Side-chain changes in a minibinder against a Treponema protein

The target was the dinitrogenase iron-molybdenum cofactor biosynthesis domain-containing protein from Treponema sp.

Target sequence: MADKLVGFASLDGLAVDEHFGHAQYWQIYNFAGDAEFVETRKMPPVCGGSCSENFEPAYQLLKDCKALFVAKIGQSAAAYMLGKGLKVFEAAGSIDRLALAIKEQGLV

Starting minibinder: HNHFEFESEFERLMARTFENILADWAEENGEDFEEVKRRIASMSDEELERWLEENFGPSEDLAEYALIFKGWLLSQ

The two are predicted to dock like this:
């Protein structure tokens, strides 16, 4: 059974609360069975200023995911990730609620 | 469920995400967002896919988001 990983941009591990450009912590869940927390991945923020060429490191860190959930994402970053085949959703709120919806609606 | 018939919560999120991408694109290109929306609503699916490729590069996922967004626009 192949992994079905989803990343949530979250500082506290409870809610999606980070803008993509400022996210430093990604909470990774596996949906191959029940939603199961896997790990927290850390990265420097993508944006401290100009971000036009910094999206590839984030993609490399997260490319094993089927989808990412962020509170907000700019059009250049969104276009980059979607162009690489990695779905991105703007959805702030409880990770537990989003995880239930992902499992029940078969997003991945 | 809301009044528009998204098949899932995630189609709603796709449409919202694309709306924000488009708003940013319109601002960056000095175009009126409401006019850009009207233009997209008037395109066939094939025309929209070509427009997206020209303005954002090839992306299967971006096209999916855009087509859902167009469907939502046409239902309003």
């Amino acid at each position: 059974m192949a992994d079905k990983l989803v990343g949530f941009a979250s500082l506290d591990g409870l809610a999606v609360d980070e803008h993509f450009g400022h996210a430093q912590y990604w909470q990774i869940y596996n949906f191959a069975g029940d939603a199961e927390f896997v790990e927290t991945r850390k990265m420097p923020p993508v944006c401290g200023g100009s971000c036009s060429e910094n999206f590839e490191p984030a993609y490399q860190l997260l490319k094993d995911c089927k989808a990412l959930f962020v509170a907000k994402i700019g059009q250049s970053a969104a276009a980059y990730m979607l162009g690489k085949g990695l779905k991105v959703f703007e959805a702030a709120g409880s990770i537990d609620r989003l995880a239930l919806a992902i499992k029940e609606q078969g997003l991945v | 469920h809301n009044h528009f018939e998204f098949e899932s919560e995630f189609e709603r999120l796709m449409a919202r995400t694309f709306e924000n991408i488009l708003a940013d694109w319109a601002e960056e290109n000095g175009e009126d967002f409401e006019e850009v929306k009207r233009r997209i609503a008037s395109m066939s699916d094939e025309e929209l896919e070509r427009w997206l490729e020209e303005n954002f590069g090839p992306s299967e996922d971006l096209a999916e988001y855009a087509l859902i967004f167009k469907g939502w626009l046409l239902s309003q």

All structures and effects on binding were a computational model's estimates, presumably reasonable but never measured.

The starting design served as the first reference. Leu13Ser + Tyr65Gln replaced a binder leucine lying against target Phe89 and Ala91, and a tyrosine that touched target Leu82 and Val88 and hydrogen-bonded to the latter's backbone. The predicted effect was to weaken binding greatly. No reliable bound arrangement emerged, plausibly because two hydrophobic contacts had become polar.

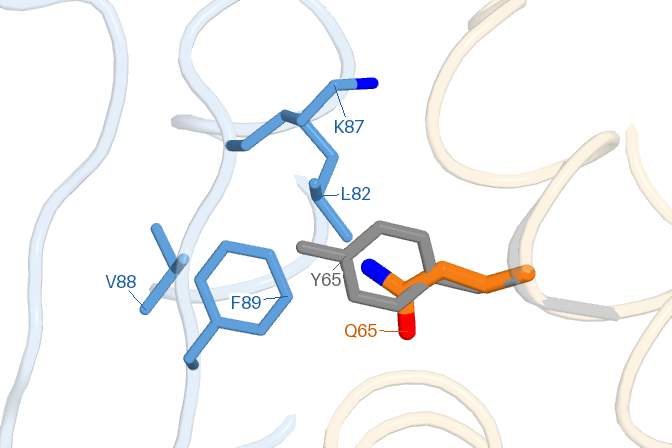
Tyr65Gln overlaid on the reference pose near target Leu82 and Val88, with the old side chain gray, the new orange and target residues blue. In every panel, a dashed line is a polar contact in that particular model; the discussion ignores those that don't recur across predictions.

Glu9Thr + Phe10Asp altered a glutamate paired with target Arg97 and a ring nestled among target Phe69, Phe89, Ala101, Ile102, Gln105 and Leu107. Predicted affinity fell far below the reference. The binder could not be placed with confidence; a carboxylate probably suited this largely nonpolar pocket poorly.

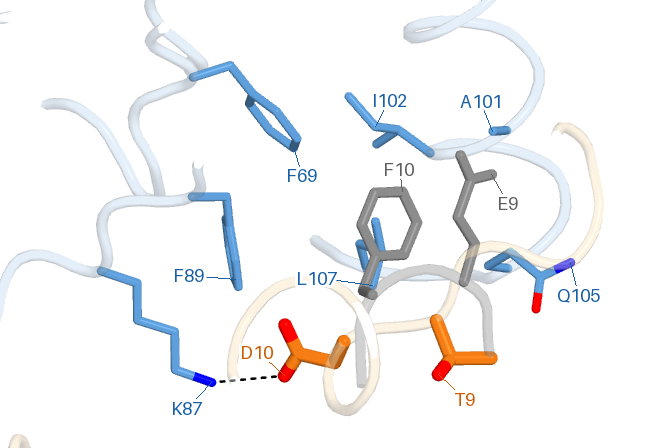
Glu9Thr + Phe10Asp near target Phe69, Phe89 and Ile102.

In Arg16Ser + Asp24Glu, the original arginine had no lasting target contact, while the aspartate hydrogen-bonded to the backbone of target Gln75. Introducing the pair raised predicted binding, and this mutant became the reference. Binder Glu24 kept the bond and also reached target Gly74, while binder Phe56 met target Ala79. The longer side chain may have helped, although neither change was tested alone.

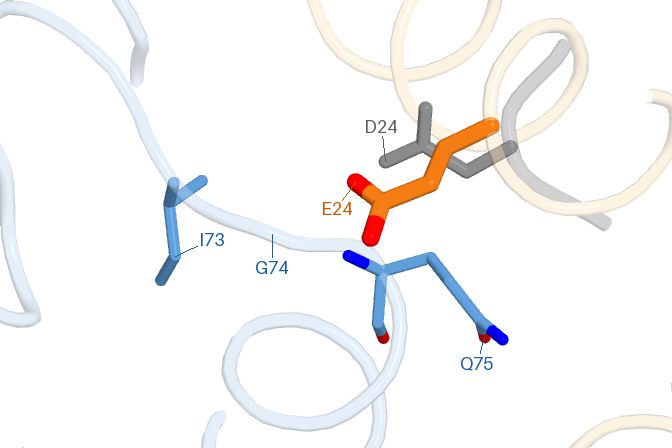
Asp24Glu beside target Ile73, Gly74 and Gln75.

Leu13Tyr + Glu24Asp + Glu64Ser enlarged the leucine beside target Phe89, shortened the contact with target Gly74 and Gln75, and removed a salt-bridge partner of target Lys87. Together they greatly weakened modelled binding. The tyrosine additionally reached target Phe69 and Leu98, but the aspartate only grazed the target and the serine made no stable contact. Those losses, or the ring's bulk, may have outweighed the added packing.

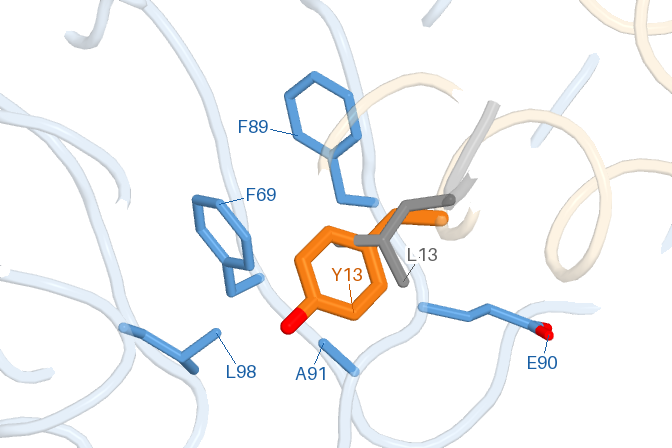
Leu13Tyr among target Phe69, Phe89, Ala91 and Leu98.

Leu13Arg + Phe56Lys + Glu64Val changed residues that contacted target Phe89, Ala79 and Lys87, respectively. Computed affinity declined steeply. No convincing complex formed, perhaps because two nonpolar contacts acquired charges while a salt bridge lost its acid.

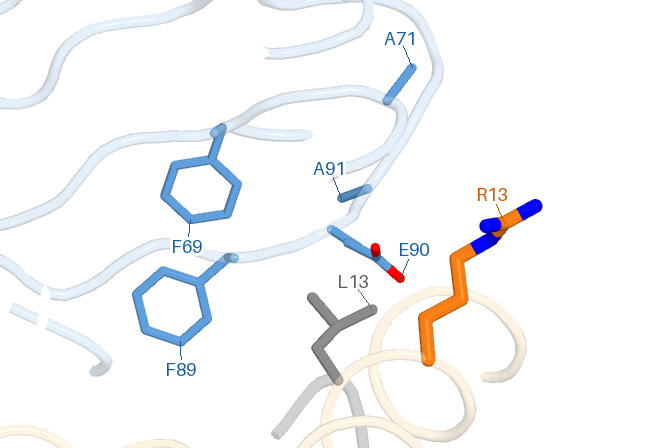
Leu13Arg near target Phe69, Phe89 and Ala91.

Leu13Glu + Ile21Met replaced the same leucine and an isoleucine resting on target Gln75 and Ala78. Introducing both was predicted to lower binding sharply. The methionine extended to target Ala79 and Leu82, but the glutamate sat beside target Glu90, suggesting that charge repulsion had replaced useful hydrophobic packing.

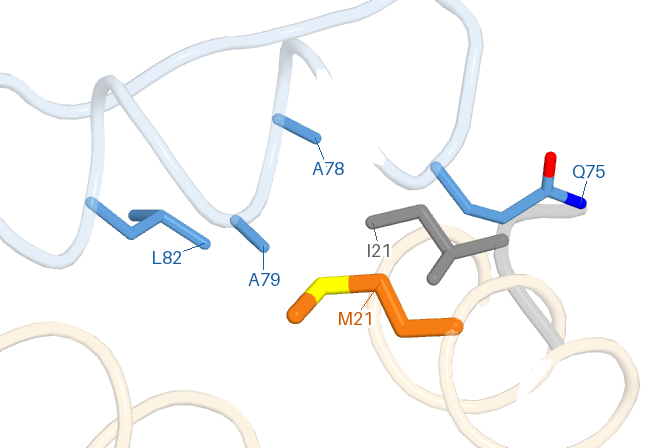
Ile21Met beside target Gln75, Ala78, Ala79 and Leu82.

Phe10Val + Ile21Tyr + Tyr65Asp altered the pocket-filling ring, the isoleucine on target Ala78 and the tyrosine bonded to target Val88. The expected effect was much weaker binding. The binder's position became uncertain, and losing both original aromatic contacts was a likely cause.

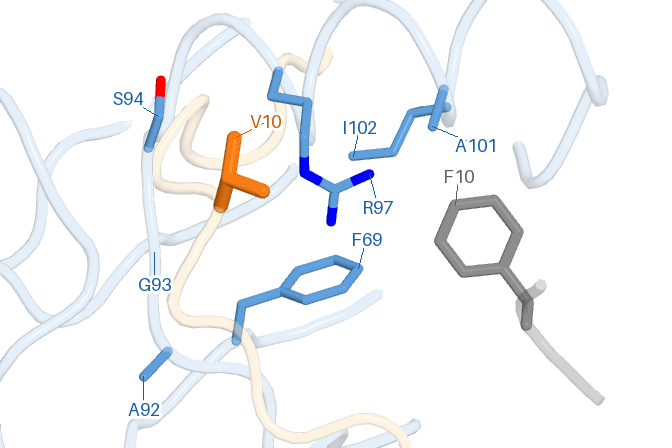
Phe10Val overlaid on the reference pose, with target Phe69, Arg97, Ala101 and Ile102.

Asp61Glu + Ala63Val, in the binder's fourth helix, changed an aspartate that touched target Leu82 and paired with target Lys87, and an alanine without steady target contact. Predicted affinity improved, making this the new reference. The glutamate retained both interactions and added target Gly85, while the valine stayed out of contact. Either the extra reach or an effect within the binder could have contributed.

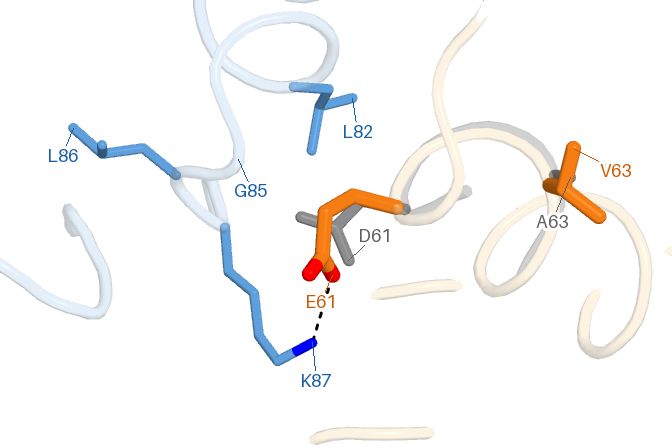
Asp61Glu + Ala63Val with target Leu82, Gly85 and Lys87.

Ile68Leu changed another fourth-helix residue with no persistent target contact. Introducing it raised modelled binding, and it was carried forward. The leucine made no lasting contact either, so the contacts did not explain the gain.

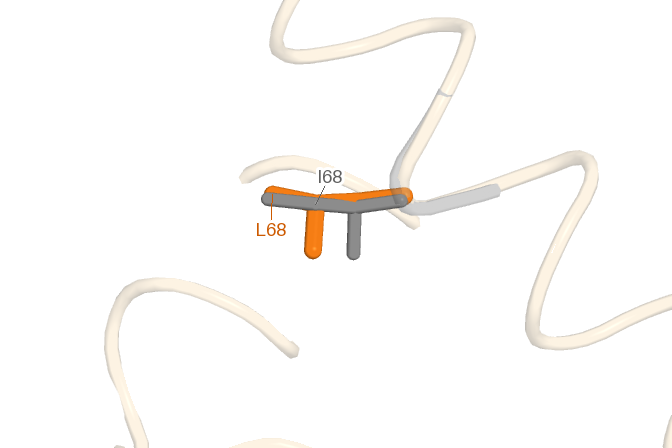
Ile68Leu, with no target residue near enough to be drawn.

Ser8Thr + Glu61Asp altered a loop serine against target Gln105 and shortened the glutamate touching target Leu82, Gly85 and Lys87. The pair left predicted binding about as it was, and the reference stood. The threonine still met target Gln105, and the aspartate kept the salt bridge but lost target Gly85, suggesting that this contact mattered little.

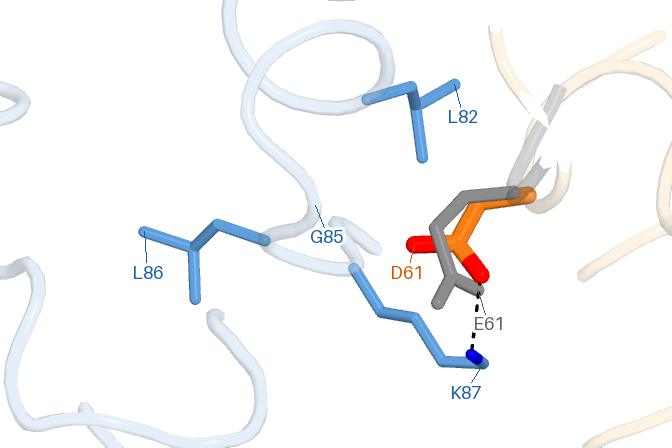
Glu61Asp beside target Leu82, Gly85 and Lys87.

Ser8Thr + Glu61Asp + Lys70Leu repeated those changes and also replaced a lysine that had no regular target partner. Computed affinity rose above the reference, and all three changes were adopted. Binder Asp61 touched only target Lys87, binder Ser59 settled against target Leu82, and binder Glu64 lost its salt bridge. Comparison with the preceding mutant credited Lys70Leu, presumably acting indirectly, since the leucine made no steady target contact.

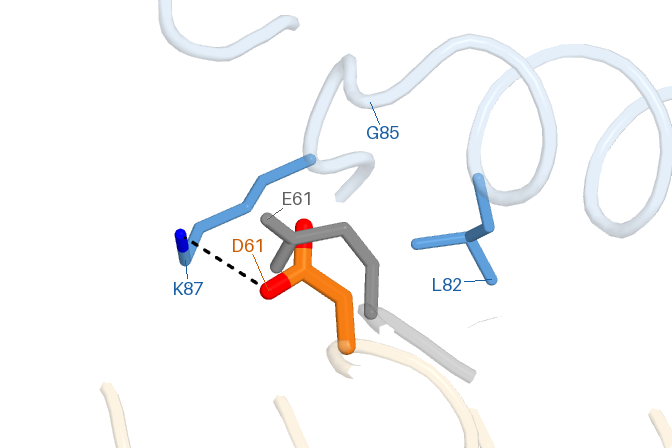
Glu61Asp with target Leu82, Gly85 and Lys87.

Glu28Arg reversed the charge of a residue hydrogen-bonded to target Gln75. Introducing it left expected binding essentially intact, and it was not kept. The arginine lay against target Gln75 and bonded to target Ser76, while binder Trp25 gained contact with target Gln75. One set of polar interactions apparently substituted for another.

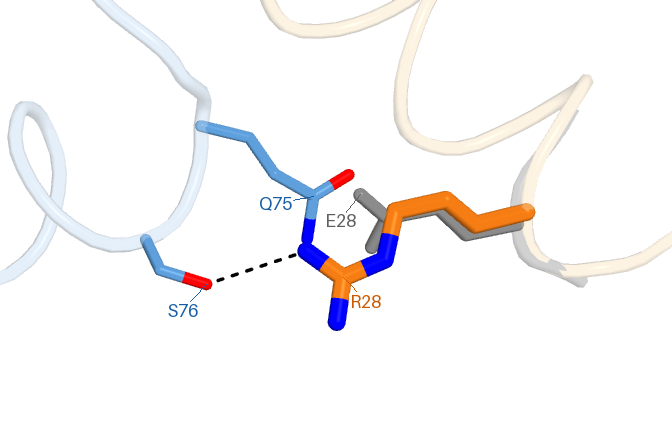
Glu28Arg beside target Gln75 and Ser76.

Thr17Ser + Asp61Glu changed a threonine hydrogen-bonded to the backbone of target Glu90 and the aspartate paired with target Lys87. Their predicted effect was to weaken binding severely. The serine merely brushed target Gln75, binder Asn20 also lost its bond to target Glu90, and the salt bridge passed to binder Glu64. Because glutamate had been tolerated at binder position 61, the threonine's loss was the likelier cause; its methyl group may have helped orient the hydroxyl.

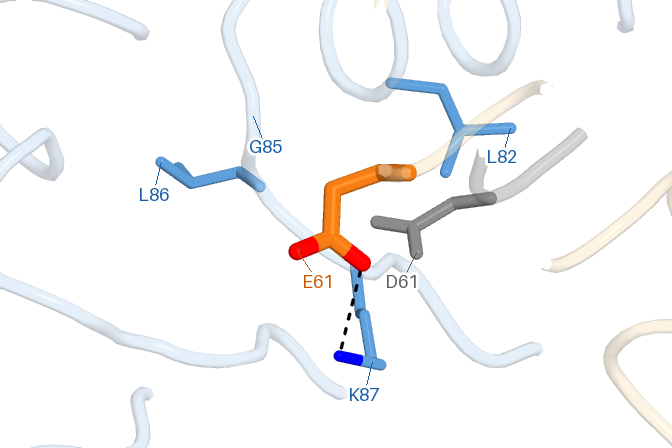
Asp61Glu near target Leu82, Gly85 and Lys87.

Phe10Val, now alone, shrank the residue filling the pocket around target Phe69 and Phe89. Modelled affinity declined from the reference. The valine reached target Phe89 and Gln105 but no longer Phe69, Ala101, Ile102 or Leu107, suggesting that the pocket required size as well as hydrophobicity.

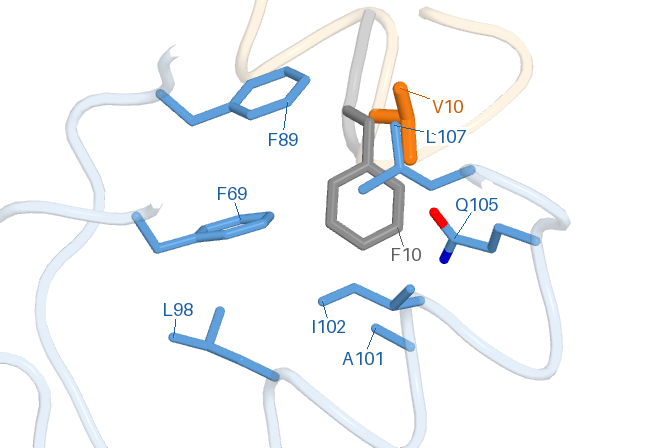
Phe10Val among target Phe69, Phe89, Ile102 and Gln105.

Phe10Tyr + Asn20Ala added a hydroxyl to that ring and removed an amide hydrogen-bonded to target Glu90. Introducing them lowered predicted binding greatly. The tyrosine touched only target Lys87, Phe89 and Leu107, the alanine scarcely reached target Glu90, and binder Glu9 lost its salt bridge. The hydroxyl may have fitted the pocket poorly, though the missing amide could also have mattered.

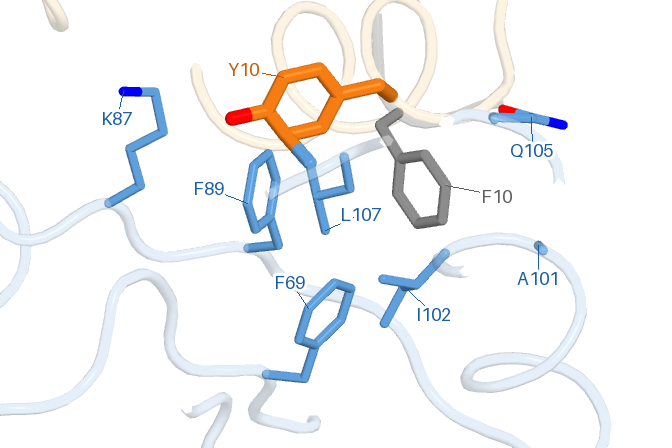
Phe10Tyr with target Lys87, Phe89 and Leu107.

Phe10Arg + Tyr65Phe put a charge at the pocket position and stripped the hydroxyl from the tyrosine bonded to target Val88. The computed result was far weaker binding. The arginine bonded to the backbone of target Leu107 but lay near the like charge of target Lys87, while the phenylalanine touched target Leu82 and Phe89 without the hydrogen bond. Lost pocket packing, repulsion and the missing bond probably shared responsibility.

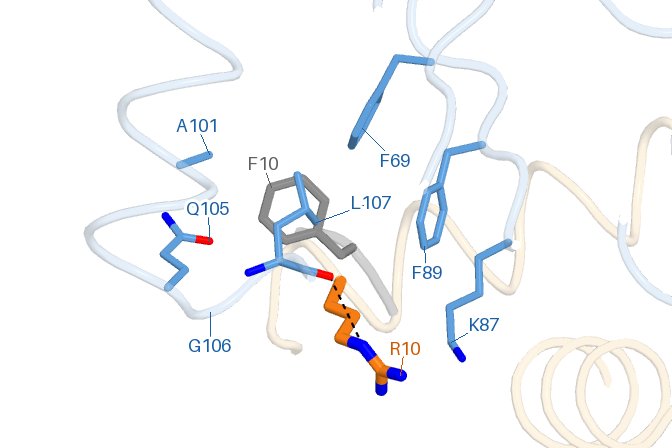
Phe10Arg near target Lys87, Phe89 and Leu107.

Glu9Tyr + Leu62Arg replaced the partner of target Arg97 and a leucine resting on target Leu82. Expected affinity dropped far below the reference. No dependable binding mode was found, possibly because a salt bridge and a nonpolar contact were disrupted together.

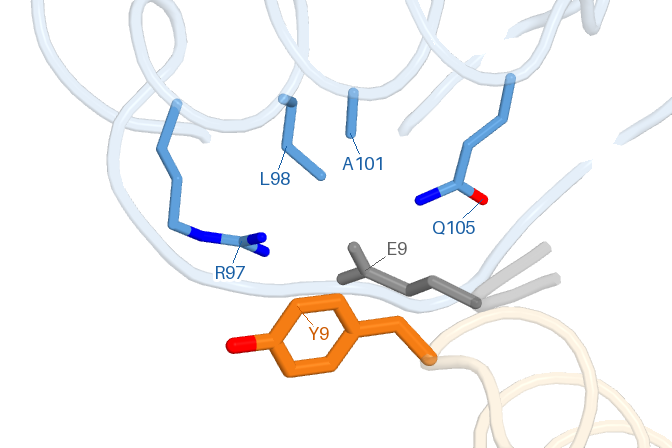
Glu9Tyr overlaid on the reference pose near target Arg97 and Gln105.

Glu9Leu + Asn20Tyr + Tyr65Asp changed the polar partners of target Arg97, Glu90 and Val88. Introducing the three was predicted to lower binding drastically. The binder took a different pose, with the leucine on target Phe89, Glu90 and Ala91, the tyrosine on target Glu104 and Gln105, and the aspartate paired with target Arg97. These contacts appeared to be poor substitutes for the original interface.

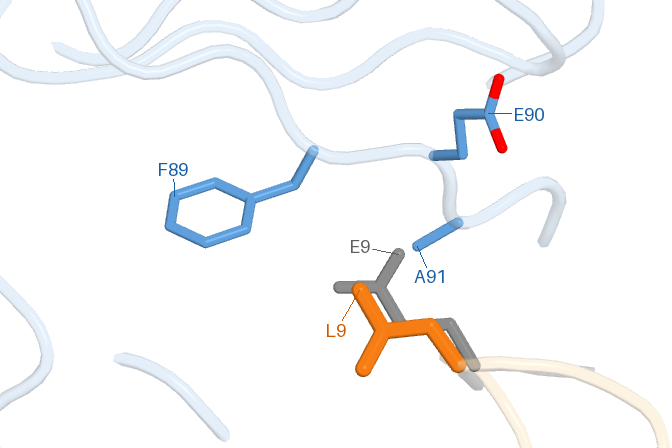
Glu9Leu near target Phe89, Glu90 and Ala91, with the old binder overlaid on the new pose.

Leu13Met + Glu28Ser + Tyr65Glu altered residues touching target Phe89, Gln75 and Leu82, respectively. The combination greatly weakened modelled binding. The complex could not be modelled reliably; exchanging the tyrosine ring for an acid was a plausible, though unisolated, cause.

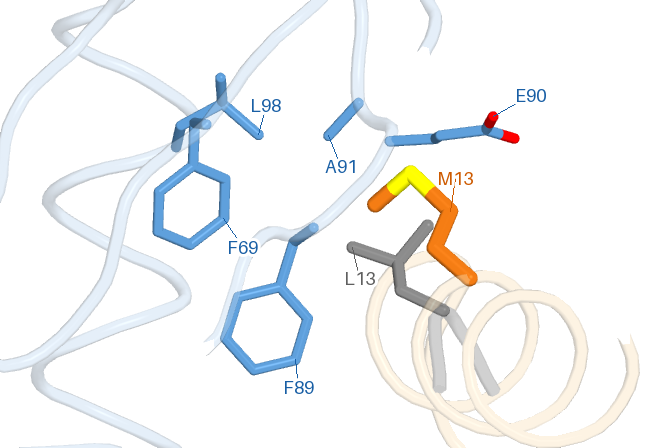
Leu13Met among target Phe69, Phe89, Ala91 and Leu98.

The best design therefore carried Ser8Thr + Arg16Ser + Asp24Glu + Ala63Val + Ile68Leu + Lys70Leu. It had a confidently modelled interface and was predicted to bind far better than the starting design.

Final sequence: HNHFEFETEFERLMASTFENILAEWAEENGEDFEEVKRRIASMSDEELERWLEENFGPSEDLVEYALLFLGWLLSQ

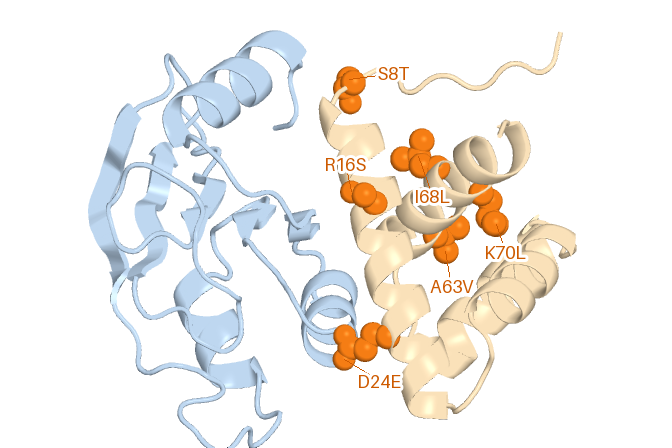
The final complex, with the target pale blue, the binder pale orange and side chains differing from the start as orange spheres.

Overall, the predictions favored a binder that preserved its hydrophobic center: Phe10 in the target's Phe69 and Phe89 pocket, Leu13 against target Phe89 and Ala91, and Tyr65 on target Leu82, bonded to the backbone of target Val88. Binder Ile21, Phe56 and Leu62 extended the nonpolar surface along the target helix bearing Ala78, Ala79 and Leu82. Of these binder residues, only Phe10 was changed alone, so support for the others was less direct.

Around that center, the predictions favored binder Glu9 opposite target Arg97, Thr17 and Asn20 bonded to target Glu90, Glu24 reaching target Gly74 and Gln75, and an acid at position 61 facing target Lys87. Binder position 28 accepted glutamate or arginine. Mutants that shrank Phe10 or placed charges at binder positions 10, 13 or 65 consistently fared worse. The predicted gains came with conservative changes at the edge of the interface and with substitutions outside it, most clearly leucine at binder positions 68 and 70.